# Mutating a nanobody against a zinc ribbon protein

The target was a zinc ribbon domain-containing protein from Eubacteriales, possibly a single domain of it, and the binder was a nanobody. Every structure and every effect on binding described here was predicted by computer, not measured.

Target sequence: MFEKLHSTSQYKIVEETANGRRYCFYCDVSKTAVFTTGPVCADSPETELLLAWGQARSYFNGCSECGRWIRDEAYNIDEMKCIECAPNKIIPRFCTDCGSPLESGTDRCPRCGRQPGNRVAAG

Starting nanobody: EVQLVESGGGLVQAGGSLRLSCAASGSIFRNSNVGWYRQAPGKQRVVVASINKEGDPDYSNSVKGRFTISRDNAKNTVYLQMNSLKPEDTAVYYCWLNTRDSDDYWGQGTQVTVSS

This is the structural model for those sequences.
């Protein structure tokens, strides 16, 4: 387990088009969507996944302890581990309206301008 | 709006080389995935190579070892060096840009024809 990175993060195929399939990759810790690829088509499902993951990988960090793939906001950069393996002192927060990360101590979302907790989170 | 302009396509003999270039308008290039797809007549448009914002490339199996993708963030340009070209590489090659927000942008395409 701790000696190897997982091959990819968790993912779903979210669209099938004439130009191929689009993959959405999720943070393995926060369970939130991180990135949706362009259309990908290959000779085998394994190759297709690897090409799709290549488009998404730069948005993830590998946890040096558990091997999971983690968005920046759930990653302890000083320890090179996810926040489950090496908890941060600052608990990450996300906007309930748009899902954007919130800076510590701020009450307004920088993307949508709304105060978190003034609206019910969408879906 | 991002505009992508390809250049460098043409006719080449098998075994030859071509270099494709794609210039992107605006400032979003630096933080985007960029790459090349191709579409042969009667076939699906398929990924050939991509390169992420950190410069890590990925290649389809059919071109690995023969093609090299690179990016120049100062020029907002992605390149595809195509060596050891084969007739099956004949296709329209499309520049592709995929933003952090998962929006796709496509160039108009440039024809590459490899004669035997």
């Amino acid at each position: 387990m701790f000696e190897k990175l997982h091959s990819t993060s968790q993912y779903k195929i979210v669209e099938e088009t004439a130009n191929g399939r689009r993959y959405c990759f999720y943070c393995d810790v926060s369970k939130t969507a991180v990135f949706t690829t362009g259309p990908v088509c290959a000779d085998s499902p394994e190759t297709e996944l690897l090409l799709a993951w290549g488009q998404a990988r730069s948005y993830f960090n590998g946890c040096s302890e558990c091997g999971r793939w983690i968005r920046d906001e759930a990653y302890n950069i000083d320890e090179m581990k996810c926040i489950e393996c090496a908890p941060n002192k600052i608990i990450p927060r996300f906007c309930t309206d748009c899902g954007s990360p919130l800076e510590s101590g701020t009450d307004r979302c920088p993307r949508c301008g709304r105060q978190p907790g003034n609206r019910v989170a969408a879906g | 709006e991002v505009q992508l302009v390809e250049s460098g396509g043409g006719l080449v003999q098998a075994g030859g080389s071509l270099r494709l270039s794609c210039a992107a308008s605006g400032s979003i290039f630096r933080n985007s995935n960029v790459g090349w797809y191709r579409q042969a007549p009667g076939k699906q448009r398929v990924v050939v190579a991509s390169i992420n914002k950190e410069g890590d490339p990925d290649y389809s199996n059919s071109v690995k070892g023969r093609f090299t993708i690179s990016r120049d963030n100062a020029k907002n340009t992605v390149y595809l060096q195509m060596n050891s070209l084969k007739p099956e590489d004949t296709a329209v090659y499309y520049c592709w840009l995929n933003t952090r927000d998962s929006d796709d942008y496509w160039g108009q395409g440039t024809q590459v024809t490899v004669s035997s």

Residues are numbered sequentially along each chain, not by an antibody scheme.

The starting design lay against a helical stretch of the target and the neighboring strands and loops. On the helix, the target's Q55 met the binder's N33, Y37 and W96. The binder's CDR2 loop rested on the target's S58 and Y59 and formed a salt bridge from D56 to the target's R57. CDR3 reached the target's F35 and T36, with another salt bridge from D104 to the target's R22. Framework residues covered the target's loops around A18 and P39.

Each variant was built on the best design so far, the current lead, and compared with it.

## 1. N33T

The CDR1 mutation N33T ranked better and became the current lead. Like asparagine, threonine packed against the target's Q55 and hydrogen-bonded to its backbone, but the binder's own backbone here now also bonded to the target's Y59. Nearby, the binder's N98 gained a hydrogen bond to the target's T36 backbone, and framework contacts shifted from the target's N19 and C41 to V40. The compact, branched threonine may have seated the loop more snugly while preserving the polar link.

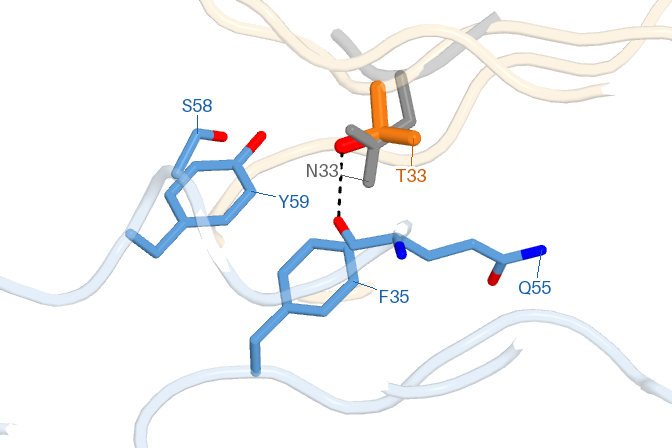
N33T near the target's F35, Q55, S58 and Y59, with the old side chain gray, the new one orange and target residues blue. Throughout, dashed lines are the polar contacts of just the one model drawn; some don't hold up in repeat predictions, and the text doesn't count them.

## 2. Y59F

Changing the binder's own Y59, in CDR2, to phenylalanine left the ranking about the same, and the mutation was not kept. Either ring only grazed the target's L51, so the tyrosine hydroxyl seemed to contribute little.

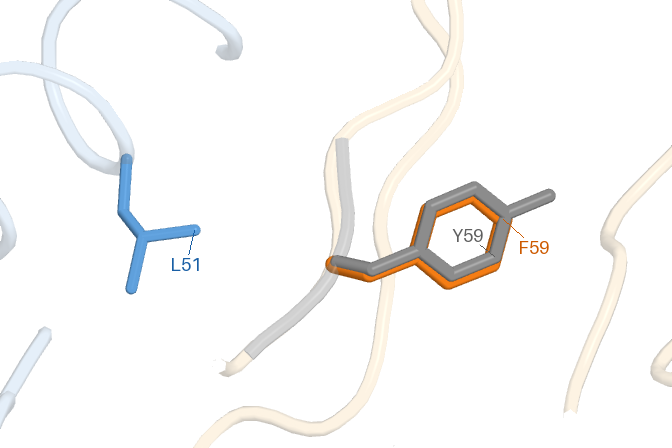
The binder's Y59F beside the target's L51.

## 3. D56Y

With D56Y in CDR2, the modelled interaction became far weaker. Aspartate had formed a salt bridge with R57 on the target's helix, a residue the uncharged tyrosine hardly reached. Contacts gained elsewhere, with the target's Y59 and N19, did not compensate. Losing the charge pair was the likeliest cause.

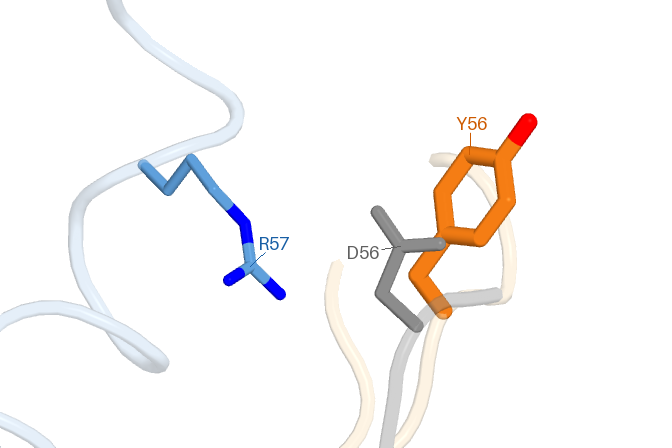
D56Y beside the target's R57.

## 4. N98G

N98G, in CDR3, strengthened the modelled interaction and joined T33 in the current lead. Asparagine had packed on the target's F35 and hydrogen-bonded to the backbone of T36, whereas glycine only brushed the target's F35 and Y59. The contacts alone did not explain the gain. Perhaps removing the side chain relieved crowding, or let the loop bend in a way that suited the neighboring strand.

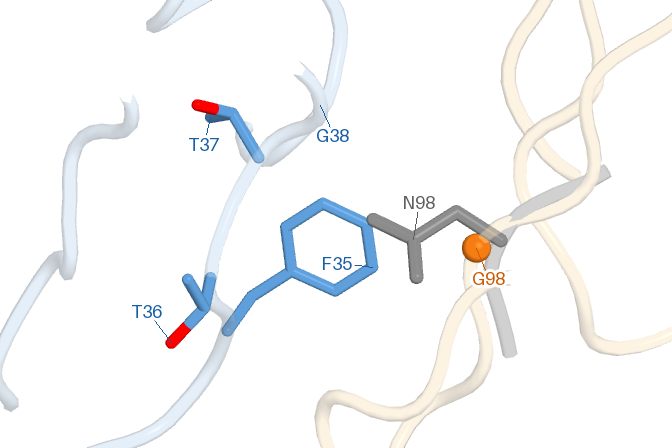
N98G near the target's F35, T36, T37 and G38.

## 5. N31I

Isoleucine in place of CDR1's N31 ranked worse and was dropped. Both residues hydrogen-bonded to the target's Y59 through their backbone, so the contacts offered no explanation. A hydrophobic side chain with nothing to pack against may simply have been a poor fit.

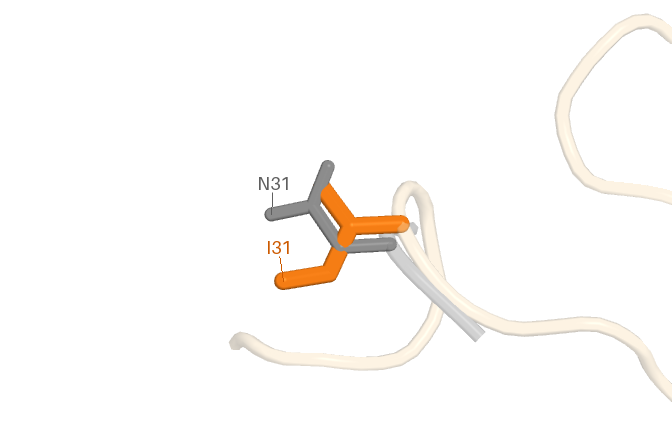
N31I, with no target residue close enough to be drawn.

## 6. S50K

The CDR2 mutation S50K ranked far worse, and the nanobody could no longer be placed on the target with confidence. Serine had sat just within reach of the target's Q55. A long, charged lysine probably had no room beside that already well-surrounded residue, though without a reliable structure this remained an inference.

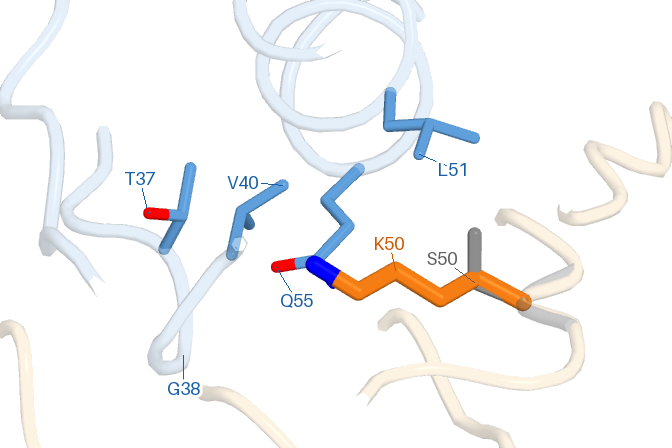
S50K laid onto the earlier design's pose, near the target's T37, G38, V40, L51 and Q55.

## 7. S32G

The modelled interaction weakened with S32G in CDR1. Serine and glycine each made only slight contact with the target's Y59, but the neighboring T33 lost its backbone hydrogen bond to that residue, while the binder's W96 picked up packing on the target's T37. Glycine's flexibility may have loosened the loop that held T33 in position.

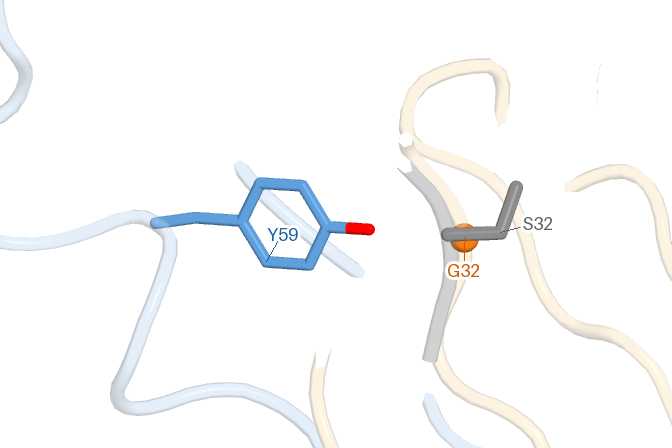
S32G beside the target's Y59.

## 8. N31R and T99D

Together, N31R in CDR1 and T99D in CDR3 ranked better, and both were carried into the current lead. Arginine kept the backbone hydrogen bond to the target's Y59, and aspartate, like threonine before it, only skimmed the target's F35. These unchanged contacts did not account for the improvement, and this variant alone could not show which mutation was responsible.

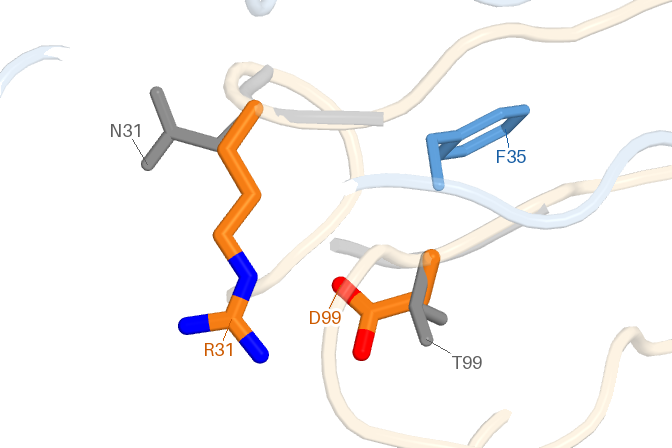
N31R and T99D, with the target's F35.

## 9. S50K

S50K, now on the lead carrying R31 and D99, again ranked far worse. Serine's light touch on the target's Q55 gave way to a complex with no dependable arrangement. The repeat suggested a problem local to position 50, which the CDR1 and CDR3 changes had not relieved.

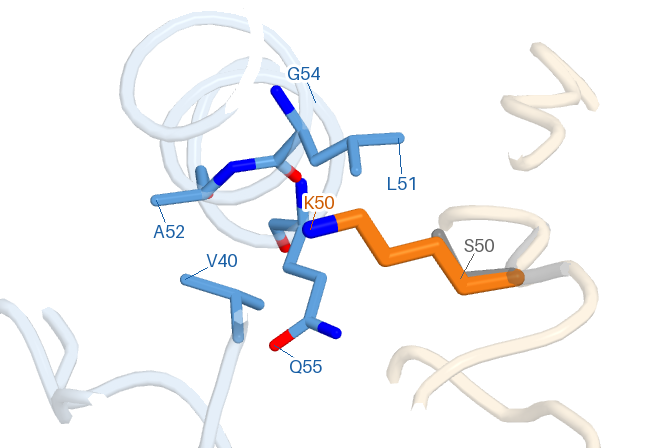
S50K laid onto the earlier design's pose, near the target's V40, L51, A52, G54 and Q55.

## 10. D58M

Replacing the binder's D58, in CDR2, with methionine weakened the modelled interaction. Aspartate had hovered at the edge of the target's L50, L51 and G54, while methionine packed against L51 and G54. A hydrophobic side chain might seem a natural match for this patch, yet closer packing brought no benefit. The extra length may have hindered the fit against the helix, or the negative charge may have been useful.

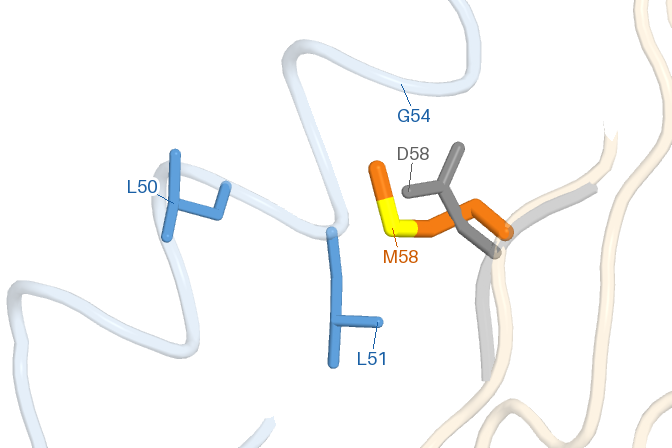
D58M near the target's L50, L51 and G54.

## 11. R31N

Reverting position 31 with R31N, while keeping D99, ranked worse. The backbone hydrogen bond to the target's Y59 survived, and the binder's D101 even gained packing, a hydrogen bond and a salt bridge with the target's R111. The comparison showed that arginine helped in this background, although its direct contacts did not reveal why. It stayed in the current lead, and the separate effect of T99D remained unknown.

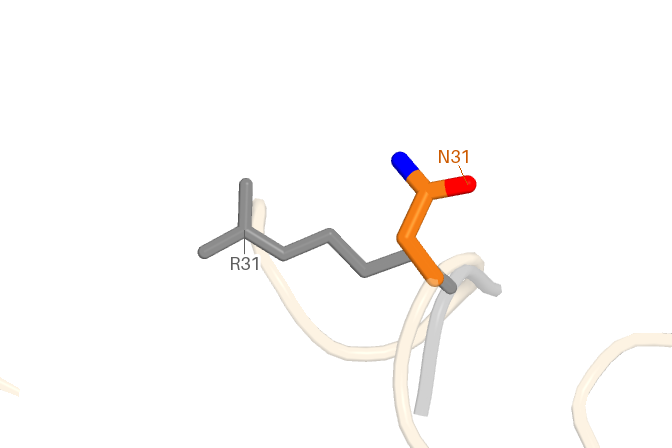
R31N, with no target residue close enough to be drawn.

## 12. D58Y

D58Y ranked far worse, leaving no trustworthy placement of the nanobody. The original aspartate had only just reached the target's L50, L51 and G54. Taken with the methionine result, this suggested that the binder's position 58 preferred a short or acidic side chain, and that a rigid ring was especially hard to accommodate against the helix.

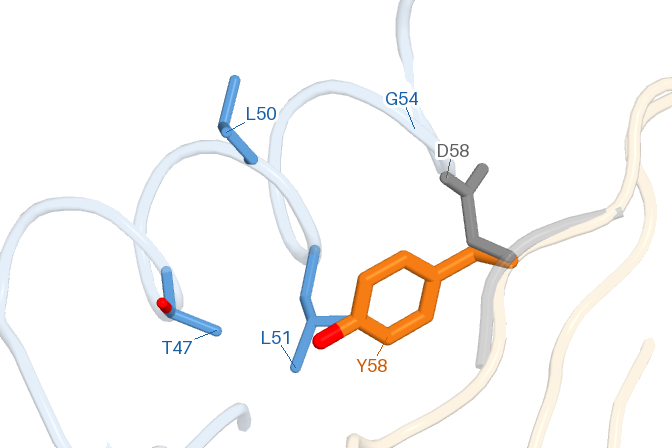
D58Y laid onto the earlier design's pose, near the target's T47, L50, L51 and G54.

## 13. T33I and R100G

Combining T33I in CDR1 with R100G in CDR3 made the modelled interaction much weaker. Isoleucine packed on the target's F35 and Q55, but threonine's hydrogen bonds to Q55 and Y59 were gone. Glycine gave up arginine's packing on the target's V34, ended its close approach to the like-charged R71, and bonded backbone to backbone with the target's T36. The binder's S102 also regained a hydrogen bond to the target's R22. Losing threonine's polar links was a plausible cause, but neither mutation was tested alone.

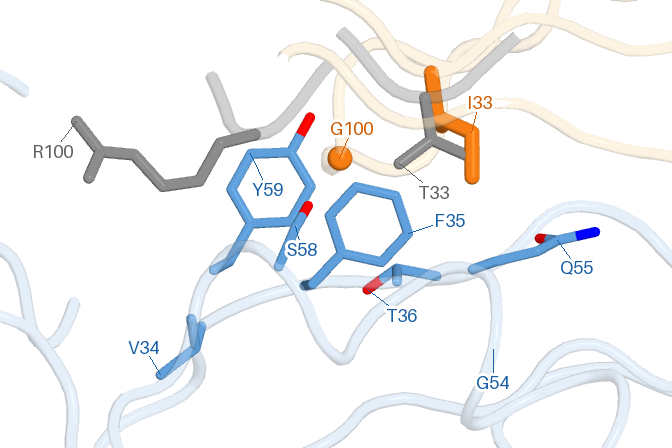
T33I and R100G near the target's V34, F35, T36, G54, Q55, S58 and Y59.

## 14. S50T and W96L

The variant with S50T in CDR2 and W96L in CDR3 ranked far worse, and its position on the target was uncertain. In the current lead, tryptophan packed against the target's G38 and Q55, with serine lying lightly against the same glutamine. Leucine may have left a gap, or threonine's extra methyl group may have crowded the site; the two effects could not be separated.

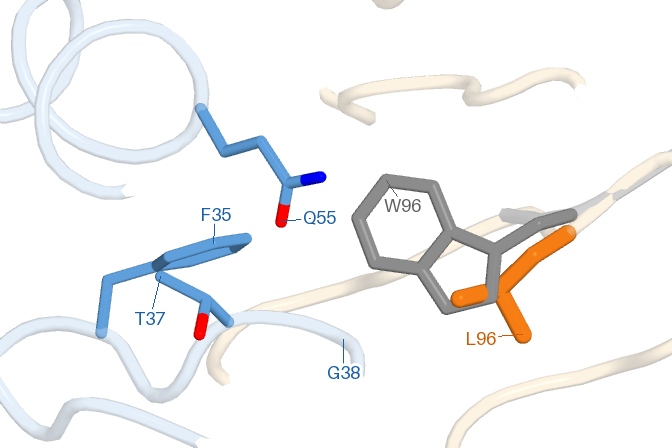
W96L laid onto the earlier design's pose, near the target's F35, T37, G38 and Q55.

## 15. Y59W and W96I

Pairing the binder's Y59W with W96I also ranked far worse and yielded no reliable complex. The first enlarged a ring that had scarcely touched the target's L51, and the second removed the broad ring resting on the target's G38 and Q55. Both variants lacking W96 had now lost their placement, which pointed toward the tryptophan, although each carried a second mutation.

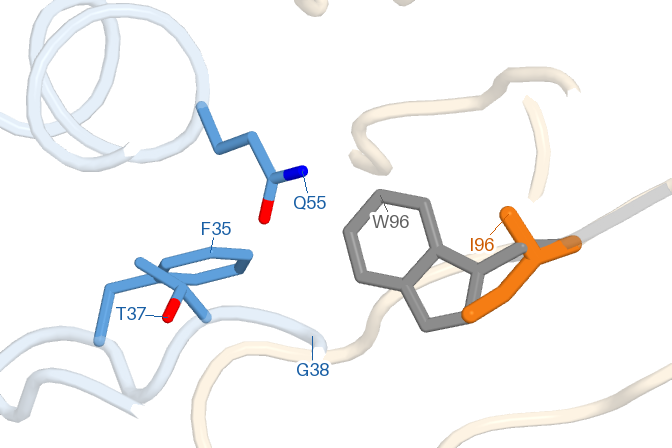
W96I laid onto the earlier design's pose, near the target's F35, T37, G38 and Q55.

## 16. K53N

A weaker modelled interaction followed from K53N in CDR2. Lysine had packed along the target's S58 and Y59 and hydrogen-bonded to the S58 backbone. Asparagine made a hydrogen bond to S58 but lost the packing, and new contacts from the binder's T33 and W96, mainly with the target's F35, did not offset this. Lysine's long carbon chain probably covered this part of the helix better.

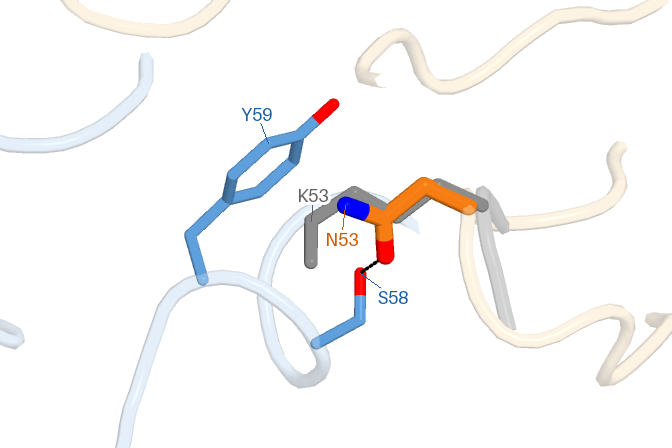
K53N beside the target's S58 and Y59.

## 17. S32D

S32D in CDR1 ranked far worse. Aspartate, like serine, made only marginal contact with the target's Y59, so the contacts left the drop unexplained. Since glycine had also fared poorly here, serine may have helped shape the loop in a way that neither a flexible nor a charged replacement could.

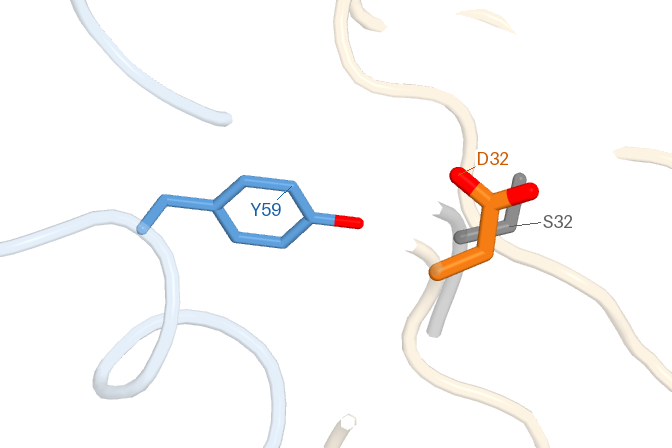
S32D beside the target's Y59.

## The resulting design

The best design came from variant 8 and carried N31R, N33T, N98G and T99D. It ranked far better than the starting nanobody, and its interface was predicted with confidence.

Final nanobody: EVQLVESGGGLVQAGGSLRLSCAASGSIFRRSTVGWYRQAPGKQRVVVASINKEGDPDYSNSVKGRFTISRDNAKNTVYLQMNSLKPEDTAVYYCWLGDRDSDDYWGQGTQVTVSS

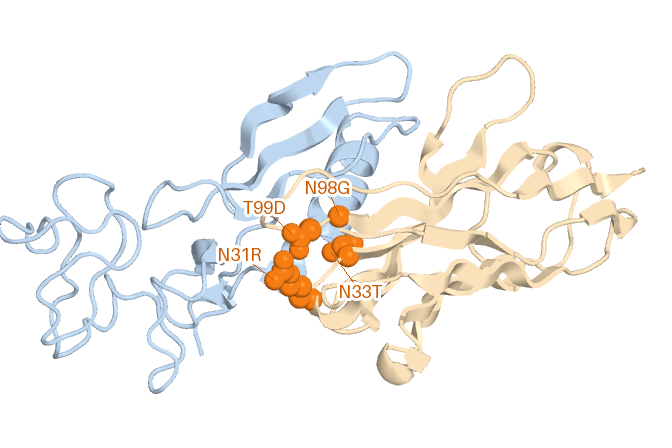
The final complex, with the target pale blue, the binder pale orange and side chains that differ from the start shown as orange spheres.

## What this target wants from a binder

The predictions favor a close fit around the target's helix from Q55 to Y59. At Q55, that means a small hydrogen-bonding threonine at binder position 33, alongside the aromatic Y37 and probably W96. They also favor an acidic residue at 56 to pair with the target's R57, and a long lysine at 53 to lie across S58 and Y59. In CDR1, arginine is preferred at 31 and serine at 32, while glycine suits position 98 in CDR3.

Beyond the helix, the binder's Y37 and W106 cover the target's P39, and D104 pairs with the target's R22, though these positions were never varied. The binder's position 59 accepts tyrosine or phenylalanine.

The predictions argue against lysine at binder position 50, bulky hydrophobic residues at 58, isoleucine at 31, glycine or aspartate at 32, and giving up the salt bridge at 56. Replacing W96 also looks risky. Added contacts alone are a poor guide here: methionine at 58 packed more closely and ranked worse, while glycine at 98 touched less and ranked better.